# Varying a nanobody against the bacterial ribonuclease P protein

The starting design is a 120-residue nanobody that sits across helices and strands of the protein component of bacterial ribonuclease P, an enzyme that trims precursor tRNAs.

Target sequence: MLRRKNRLSRSRDFERVYRAGRSVASRYMVLYYFPRSAEELEGLAPDTLEVRVGFSVSKRLGNAVDRNRIKRCLREVFRLNEARVKRGVDLVFIARGDILSVIDEQGISGVEAKMVDVLRKGGLLAEPGSRPHRP

Starting nanobody: ELQLVESGGGLVQAGGSLTVSCAASGRGYEDYVVGWSRQAPGKERELVAGILPDGDAFYADTVKGRFTISRDNAKNTLYLQMNSLKPEDTAMYYCAARDVSPDNITYTYWGQGTQVTVSG

Folding the sequences together gives this model.
Amino acid sequence: MLRRKNRLSRSRDFERVYRAGRSVASRYMVLYYFPRSAEELEGLAPDTLEVRVGFSVSKRLGNAVDRNRIKRCLREVFRLNEARVKRGVDLVFIARGDILSVIDEQGISGVEAKMVDVLRKGGLLAEPGSRPHRP
Amino acid sequence: ELQLVESGGGLVQAGGSLTVSCAASGRGYEDYVVGWSRQAPGKERELVAGILPDGDAFYADTVKGRFTISRDNAKNTLYLQMNSLKPEDTAMYYCAARDVSPDNITYTYWGQGTQVTVSG
Repeated sequence: MLRRKNRLSRSRDFERVYRAGRSVASRYMVLYYFPRSAEELEGLAPDTLEVRVGFSVSKRLGNAVDRNRIKRCLREVFRLNEARVKRGVDLVFIARGDILSVIDEQGISGVEAKMVDVLRKGGLLAEPGSRPHRP
Repeated sequence: ELQLVESGGGLVQAGGSLTVSCAASGRGYEDYVVGWSRQAPGKERELVAGILPDGDAFYADTVKGRFTISRDNAKNTLYLQMNSLKPEDTAMYYCAARDVSPDNITYTYWGQGTQVTVSG
């Protein structure tokens, strides 16, 4: 389960991600993201520059048991990959219907592949070392 | 394409209540993050409230505790219940939805707006 410091607060943080954030999508999920400003991060210790994440699963994807299963899977996959994600960013993952077949057929490994894909598309994976800006 | 049509605006006395509605047409509406923004004359448009596909709501600080957002997925309708209205709440109220298609750029869909005027 995600630590409290990595949980996106519901109201004002979601508001900002929705209002001003960017997004990427696949058949499996939508990712909204917002890089926090340097002023917001100023004075924080480097190991407190955590990513914050929230998860949403549409009610059309199933009953409460089904939706909780999807949420738990997404949380676990994110926890296992958190070290790969750029710091100082707020994220919201929204599950799409095709994720159910991935969970049922491929489990955690399949969901991981789909989550890493949207993170890569959003430029949110931390690279080893700095990457030079190519002209 | 998602189409959004607001209704329910009008004139209301300070301290009063009003509900505005947004009818949506288009498939997949319940998967969108949808919300209300408002724009008063001479001011920038500001987010008022939003609701995630699972029903979790978020609010601007200026309306928290007074406004309630809800959605009825069976009717593809978004609501904003506004209580304890103040003259400062006077604005054009817009329904908005963020659509994200696979492999496409994100769009924000806007309705035409419904005017809310709070007198007194």

Residues are numbered sequentially along each chain. The nanobody's first binding loop, CDR1, lies by the target's Ser58 and Arg60. CDR2 covers the target helix bearing Phe14 and Tyr18, and CDR3 reaches over the strands around Ser23, Val30 and Tyr32.

All structures and outcomes here are computed, not measured. Each mutant is built on and compared with the best design so far, called the template, and mutations are always in the nanobody.

## P53S and P102Q

Pro53 in CDR2 rests against the target's Ser58 and Ile94, and Pro102 in CDR3 against target Ser26. With serine and glutamine in their places, would binding get stronger?

No, it is predicted to weaken sharply, with no reliable placement on the target. Losing the prolines may loosen the loops, though their effects cannot be separated.

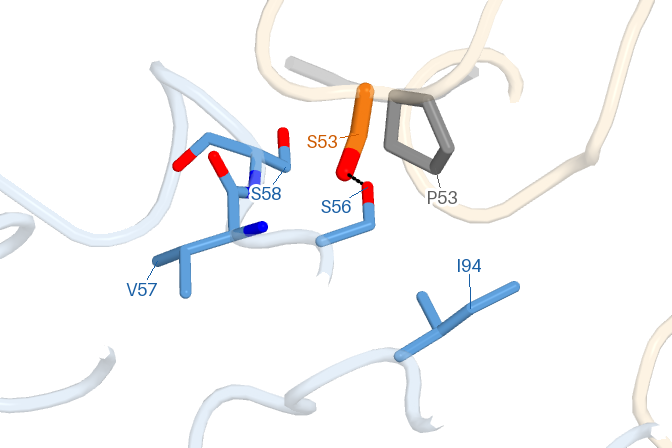
P53S beside target Ser58 and Ile94, with the old side chain gray, the new one orange and target residues blue. Here and below, any dashes link polar atoms that lie close in one sampled model; the discussion ignores those that don't recur across predictions.

## D99G and V100P

In CDR3, Asp99 has no lasting contact, while Val100 touches target Ala25 and Val30 and hydrogen bonds through its backbone to Arg96. What does a glycine and proline pair do to affinity?

It raises predicted affinity, and this mutant becomes the template. Pro100 meets target Val30 and Arg96, while Gly99 only grazes Tyr32. The nanobody's Pro102 leaves target Ser26, but its Asn104 now reaches Ala25, Ser26 and Arg96. A flexible residue beside a rigid one may help the loop turn.

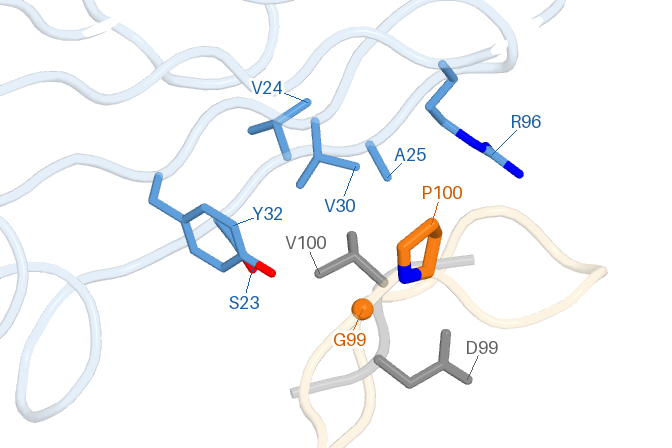
D99G and V100P near target Val30, Tyr32 and Arg96.

## E30T and N104M

Glu30 in CDR1 touches target Arg60 and makes a backbone hydrogen bond to Ser58. Asn104 lies on target Ala25 and Ser26 and hydrogen bonds to Arg96. Would threonine and methionine make the binder worse or better?

Worse, by prediction. Thr30 keeps target Arg60 but loses Ser58, and Met104 merely brushes target Ser23 and Val24. The lost hydrogen bonds are a plausible cause.

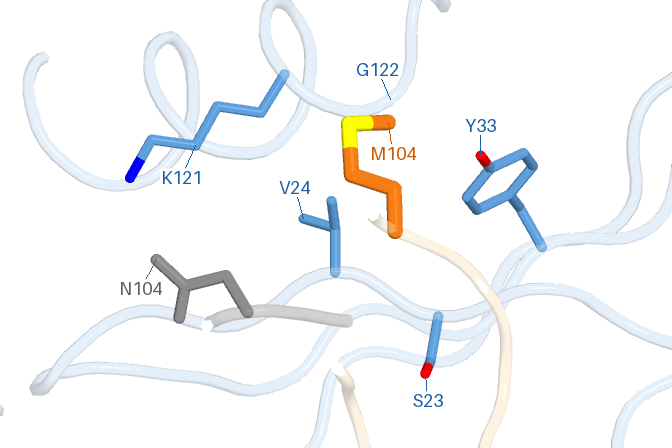
N104M near target Ser23 and Val24, with the old binder laid onto the new pose.

## P100M

Pro100 sits against the target's Val30 and Arg96. If the nanobody carried methionine here, would it bind more strongly?

No, modelled binding is far weaker, and no clear pose emerges. Proline's ring restricts the backbone, so a flexible methionine may let the CDR3 turn relax.

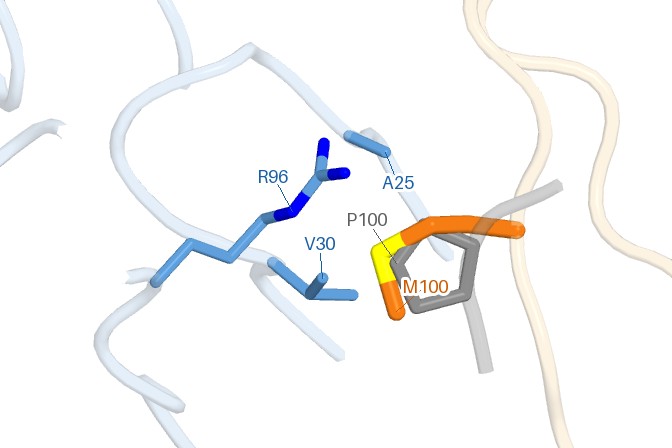
P100M laid onto the template's pose, by target Ala25, Val30 and Arg96.

## L52I and F58D

In CDR2, Leu52 touches target Phe14, Tyr18 and Ser56, and Phe58 covers target Ser11, Phe14, Glu15 and Tyr18. What do isoleucine and aspartate do to affinity?

They lower predicted affinity greatly, leaving the pose uncertain. Aspartate would replace a ring with a negative charge near target Glu15, although isoleucine's different branching may also matter.

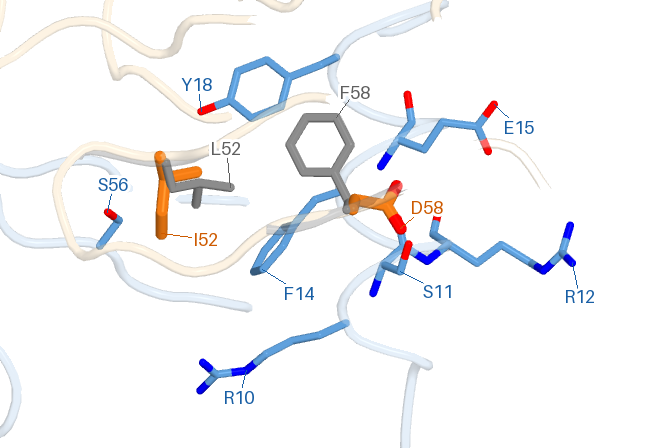
L52I and F58D on the template's pose, by target Phe14, Glu15 and Tyr18.

## V33T and F58M

Val33 in CDR1 touches target Tyr18, on the helix that the nanobody's Phe58 covers. Would swaps to threonine and methionine make binding worse or better?

Much worse, in the prediction, with no dependable pose. Threonine adds polarity and methionine lacks a flat ring, and either could spoil the fit around target Tyr18.

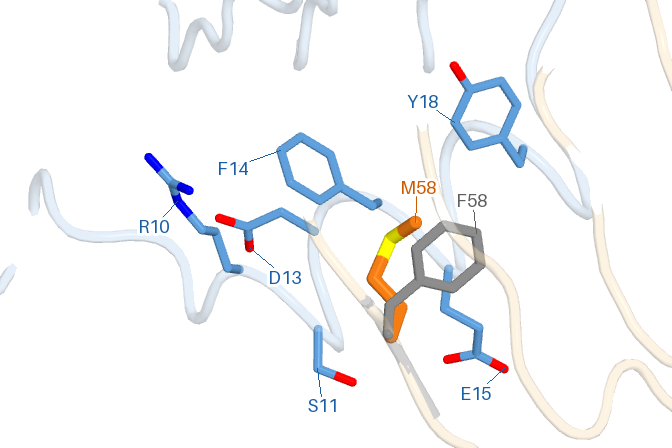
F58M on the template's pose, by target Ser11, Phe14 and Tyr18.

## P53T and Y59S

Pro53 leans on target Ser58 and Ile94, while Tyr59, also in CDR2, hydrogen bonds through its backbone to target Ser11. Would threonine and serine strengthen binding?

No, computed binding falls steeply, and the nanobody finds no settled position. Serine could still offer that backbone bond, which casts suspicion on the lost proline, but neither mutation is tested alone.

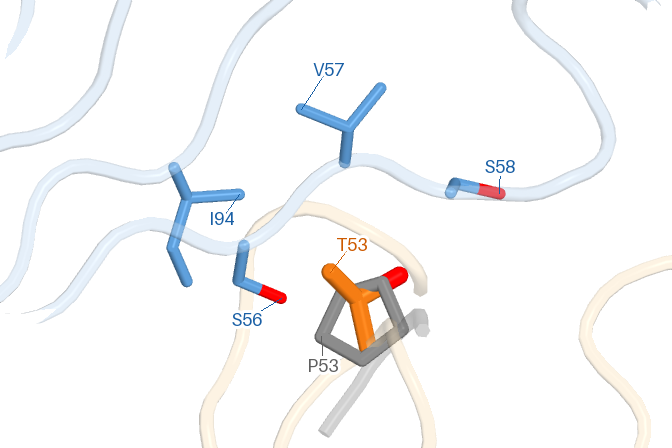
P53T beside target Ser56, Ser58 and Ile94.

## F58E

The ring of Phe58 lies over target Ser11, Phe14, Glu15 and Tyr18. What does glutamate alone do to affinity?

It lowers predicted affinity drastically, and no trustworthy pose remains. This isolates position 58 as important. An acid probably suits neither the target's aromatic rings nor its like-charged Glu15.

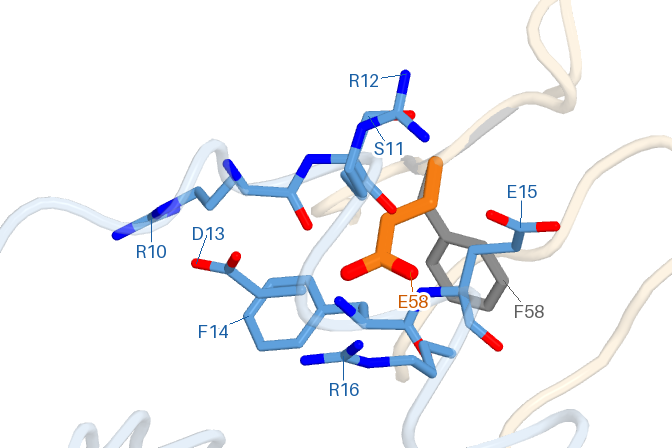
F58E on the template's pose, by target Ser11, Phe14 and Glu15.

## P53L and R98N

Pro53 contacts target Ser58 and Ile94. Arg98 in CDR3 lies against target Tyr32 and hydrogen bonds to the backbone of Tyr18. Would leucine and asparagine make the binder worse or better?

Far worse, as modelled, with its placement unresolved. Leucine may disturb the CDR2 bend, or asparagine may be too short to replace arginine.

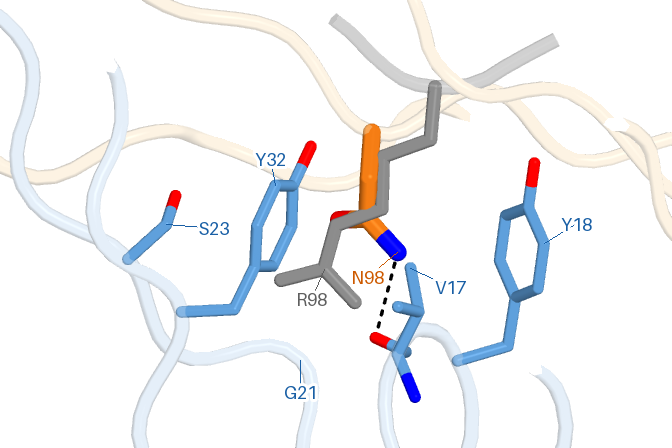
R98N near target Tyr18, Gly21 and Tyr32.

## R98Q

Arg98 spans the gap between target Tyr18 and Tyr32. With only this residue changed, to glutamine, would binding get stronger?

No, it is expected to weaken greatly, and no convincing pose appears. Glutamine can still form hydrogen bonds, so it may be the reach and broad surface of a large side chain that are missed.

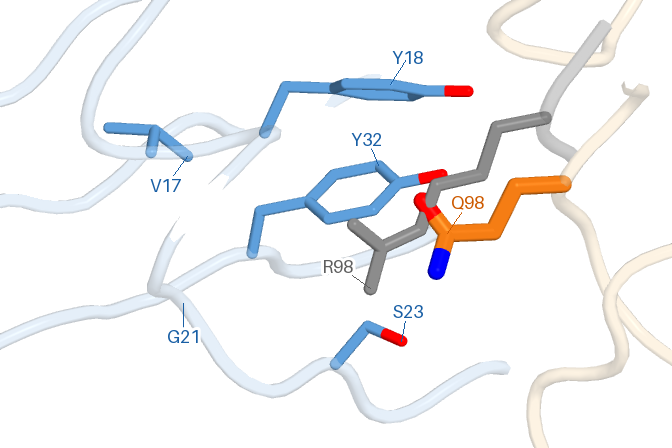
R98Q near target Tyr18, Gly21 and Tyr32.

## F58T and P100L

Phe58 lies along the target helix from Ser11 to Tyr18, and Pro100 touches target Val30 and Arg96. What do threonine and leucine do to affinity?

They lower predicted affinity severely, and the pose is left in doubt. Both positions have already proved sensitive alone, so the missing aromatic ring and the freer CDR3 backbone could each contribute.

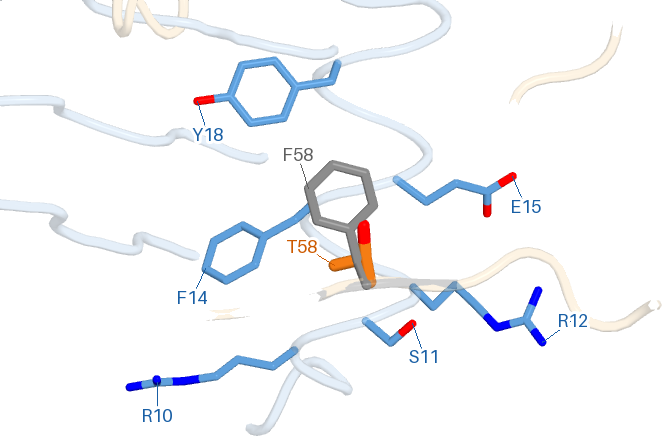
F58T on the template's pose, by target Phe14, Glu15 and Tyr18.

## D31Q and R98V

Asp31 in CDR1 hydrogen bonds to target Ser58, and Arg98 engages target Tyr18 and Tyr32. Would glutamine and valine make the binder worse or better?

It is predicted to be much worse, with no firm pose to inspect. A small valine fits the idea that position 98 needs bulk, though removing the CDR1 acid may contribute.

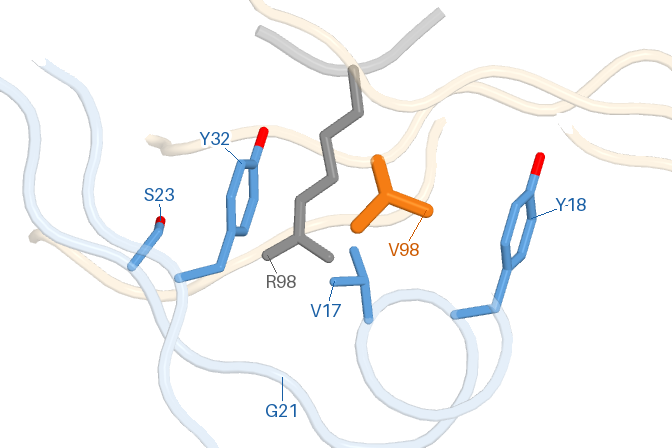
R98V near target Tyr18, Gly21 and Tyr32.

## D56L

Asp56 in CDR2 makes only glancing contact with target Arg10. If the nanobody carried leucine here, would binding get stronger?

Yes, predicted binding strengthens, and this mutant becomes the template. Leu56 settles against target Phe14, whose greasy ring probably prefers a hydrocarbon neighbor to a short acid. Elsewhere, the nanobody's Asp31 gains a salt bridge with target Arg96 and its Gly35 a backbone hydrogen bond to target Tyr18, while some CDR3 contacts slip away.

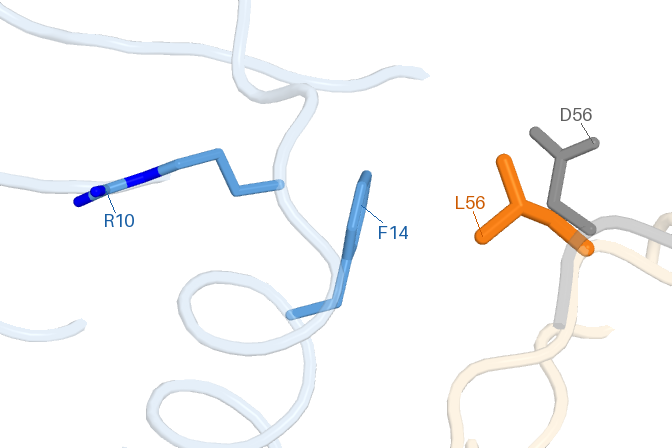
D56L near target Arg10 and Phe14.

## L56R and R98Y

Leu56 rests on target Phe14. Arg98 now lies along target Tyr18, Arg19 and Ala20, with hydrogen bonds to Tyr18, Gly21 and Tyr32. What do arginine at 56 and tyrosine at 98 do to affinity?

They raise predicted affinity, and both join the template. Arg56 keeps the contact with target Phe14, perhaps because its long chain and positive tip both suit an aromatic ring. Tyr98 presses on target Tyr18 and Arg19 and retains the backbone bond to Tyr32, suggesting that size matters more here than charge. Farther along CDR3, Asp103 and Asn104 gain backbone hydrogen bonds to target Arg22 and Ser23. Neither mutation can take the credit alone.

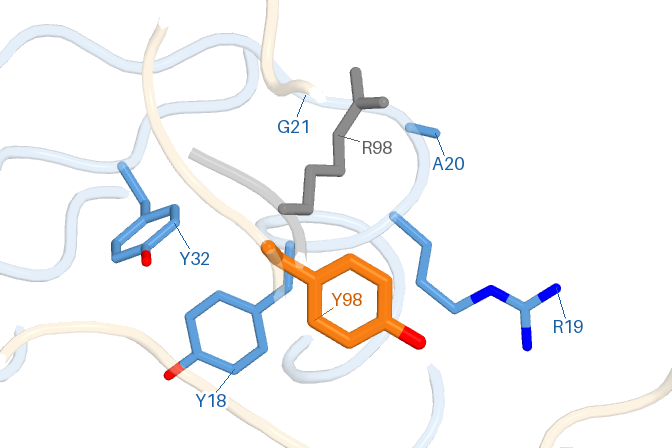
R98Y near target Tyr18, Arg19 and Tyr32.

## N104G and T106I

Asn104 pairs its backbone with that of target Ser23, touches Val24 and hydrogen bonds to the backbone of Lys121. Thr106, also in CDR3, hydrogen bonds to target Gly21 and Ser23. Would glycine and isoleucine make binding worse or better?

Worse, as computed. Gly104 keeps only the backbone pairing, and Ile106 leans on target Tyr18, Gly21, Arg22 and Tyr32. That added packing apparently fails to repay the lost side-chain hydrogen bonds.

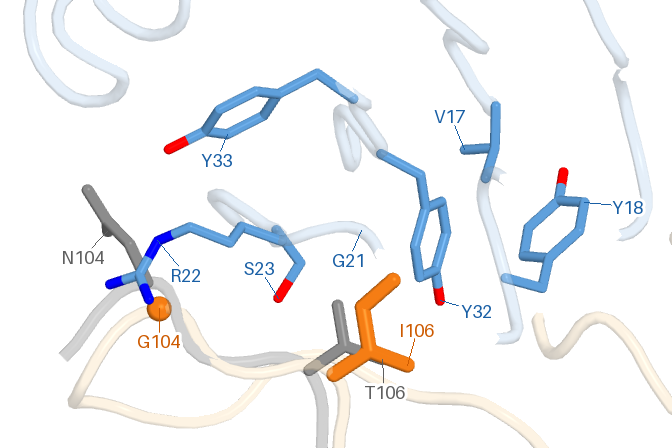
N104G and T106I near target Gly21, Ser23 and Tyr32.

## P100V

Pro100 now nestles among target Ser23, Val24, Ala25 and Val30. Would restoring the original valine strengthen binding?

No, predicted binding is far weaker. Val100 only skims target Ser23, and the nanobody's Asp103 and Asn104 lose their backbone bonds to target Arg22 and Ser23. Since methionine also fares badly, proline's hold on the loop's shape probably matters more than greasiness.

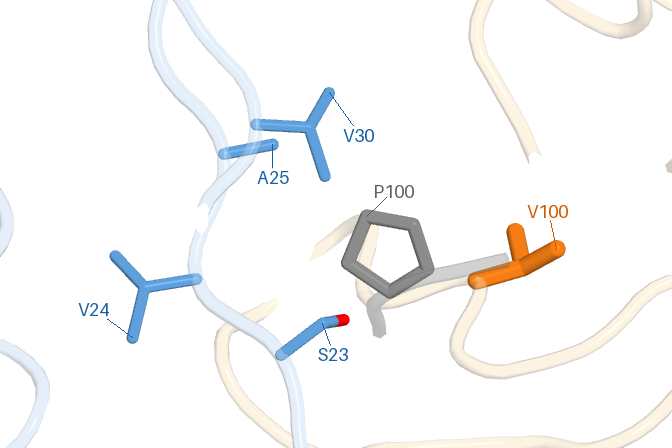
P100V near target Ser23, Val24, Ala25 and Val30.

## N104I

Asn104 touches target Val24 and hydrogen bonds to the backbones of Ser23 and Lys121. What does isoleucine do to affinity?

It lowers modelled affinity sharply. Ile104 still touches target Val24, but both hydrogen bonds vanish, as does the one from the nanobody's Asp103 to target Arg22. Like methionine and glycine, isoleucine lacks the amide that seems to anchor this stretch.

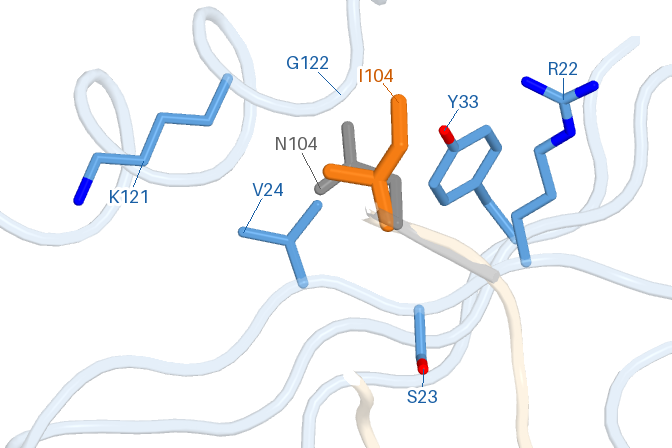
N104I near target Ser23, Val24 and Lys121.

## The final template

The best design carries D56R, R98Y, D99G and V100P relative to the start. It is predicted to bind far better, with a confidently modelled interface.

Final nanobody: ELQLVESGGGLVQAGGSLTVSCAASGRGYEDYVVGWSRQAPGKERELVAGILPDGRAFYADTVKGRFTISRDNAKNTLYLQMNSLKPEDTAMYYCAAYGPSPDNITYTYWGQGTQVTVSG

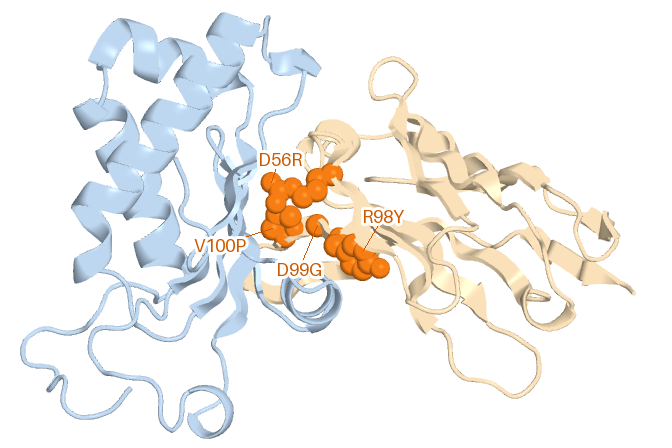
The final complex, with the target pale blue, the nanobody pale orange and side chains that differ from the start as orange spheres.

## What this target wants from a binder

On the target helix bearing Phe14 and Tyr18, the predictions favor broad side chains from the nanobody: phenylalanine at 58, leucine or arginine over aspartate at 56, and tyrosine or arginine at 98. Along the target strand around Ser23, they favor a CDR3 with a rigid Pro100 beside Gly99, and hydrogen bonds from Asn104 and probably Thr106. The nanobody's Pro53 and its CDR1 acids, which face target arginines, also look worth keeping, though they are only ever changed alongside other residues.

The predictions argue against replacing the ring at 58, especially with an acid, shrinking 98, removing the proline at 100, or trading the amide at 104 for a greasy side chain.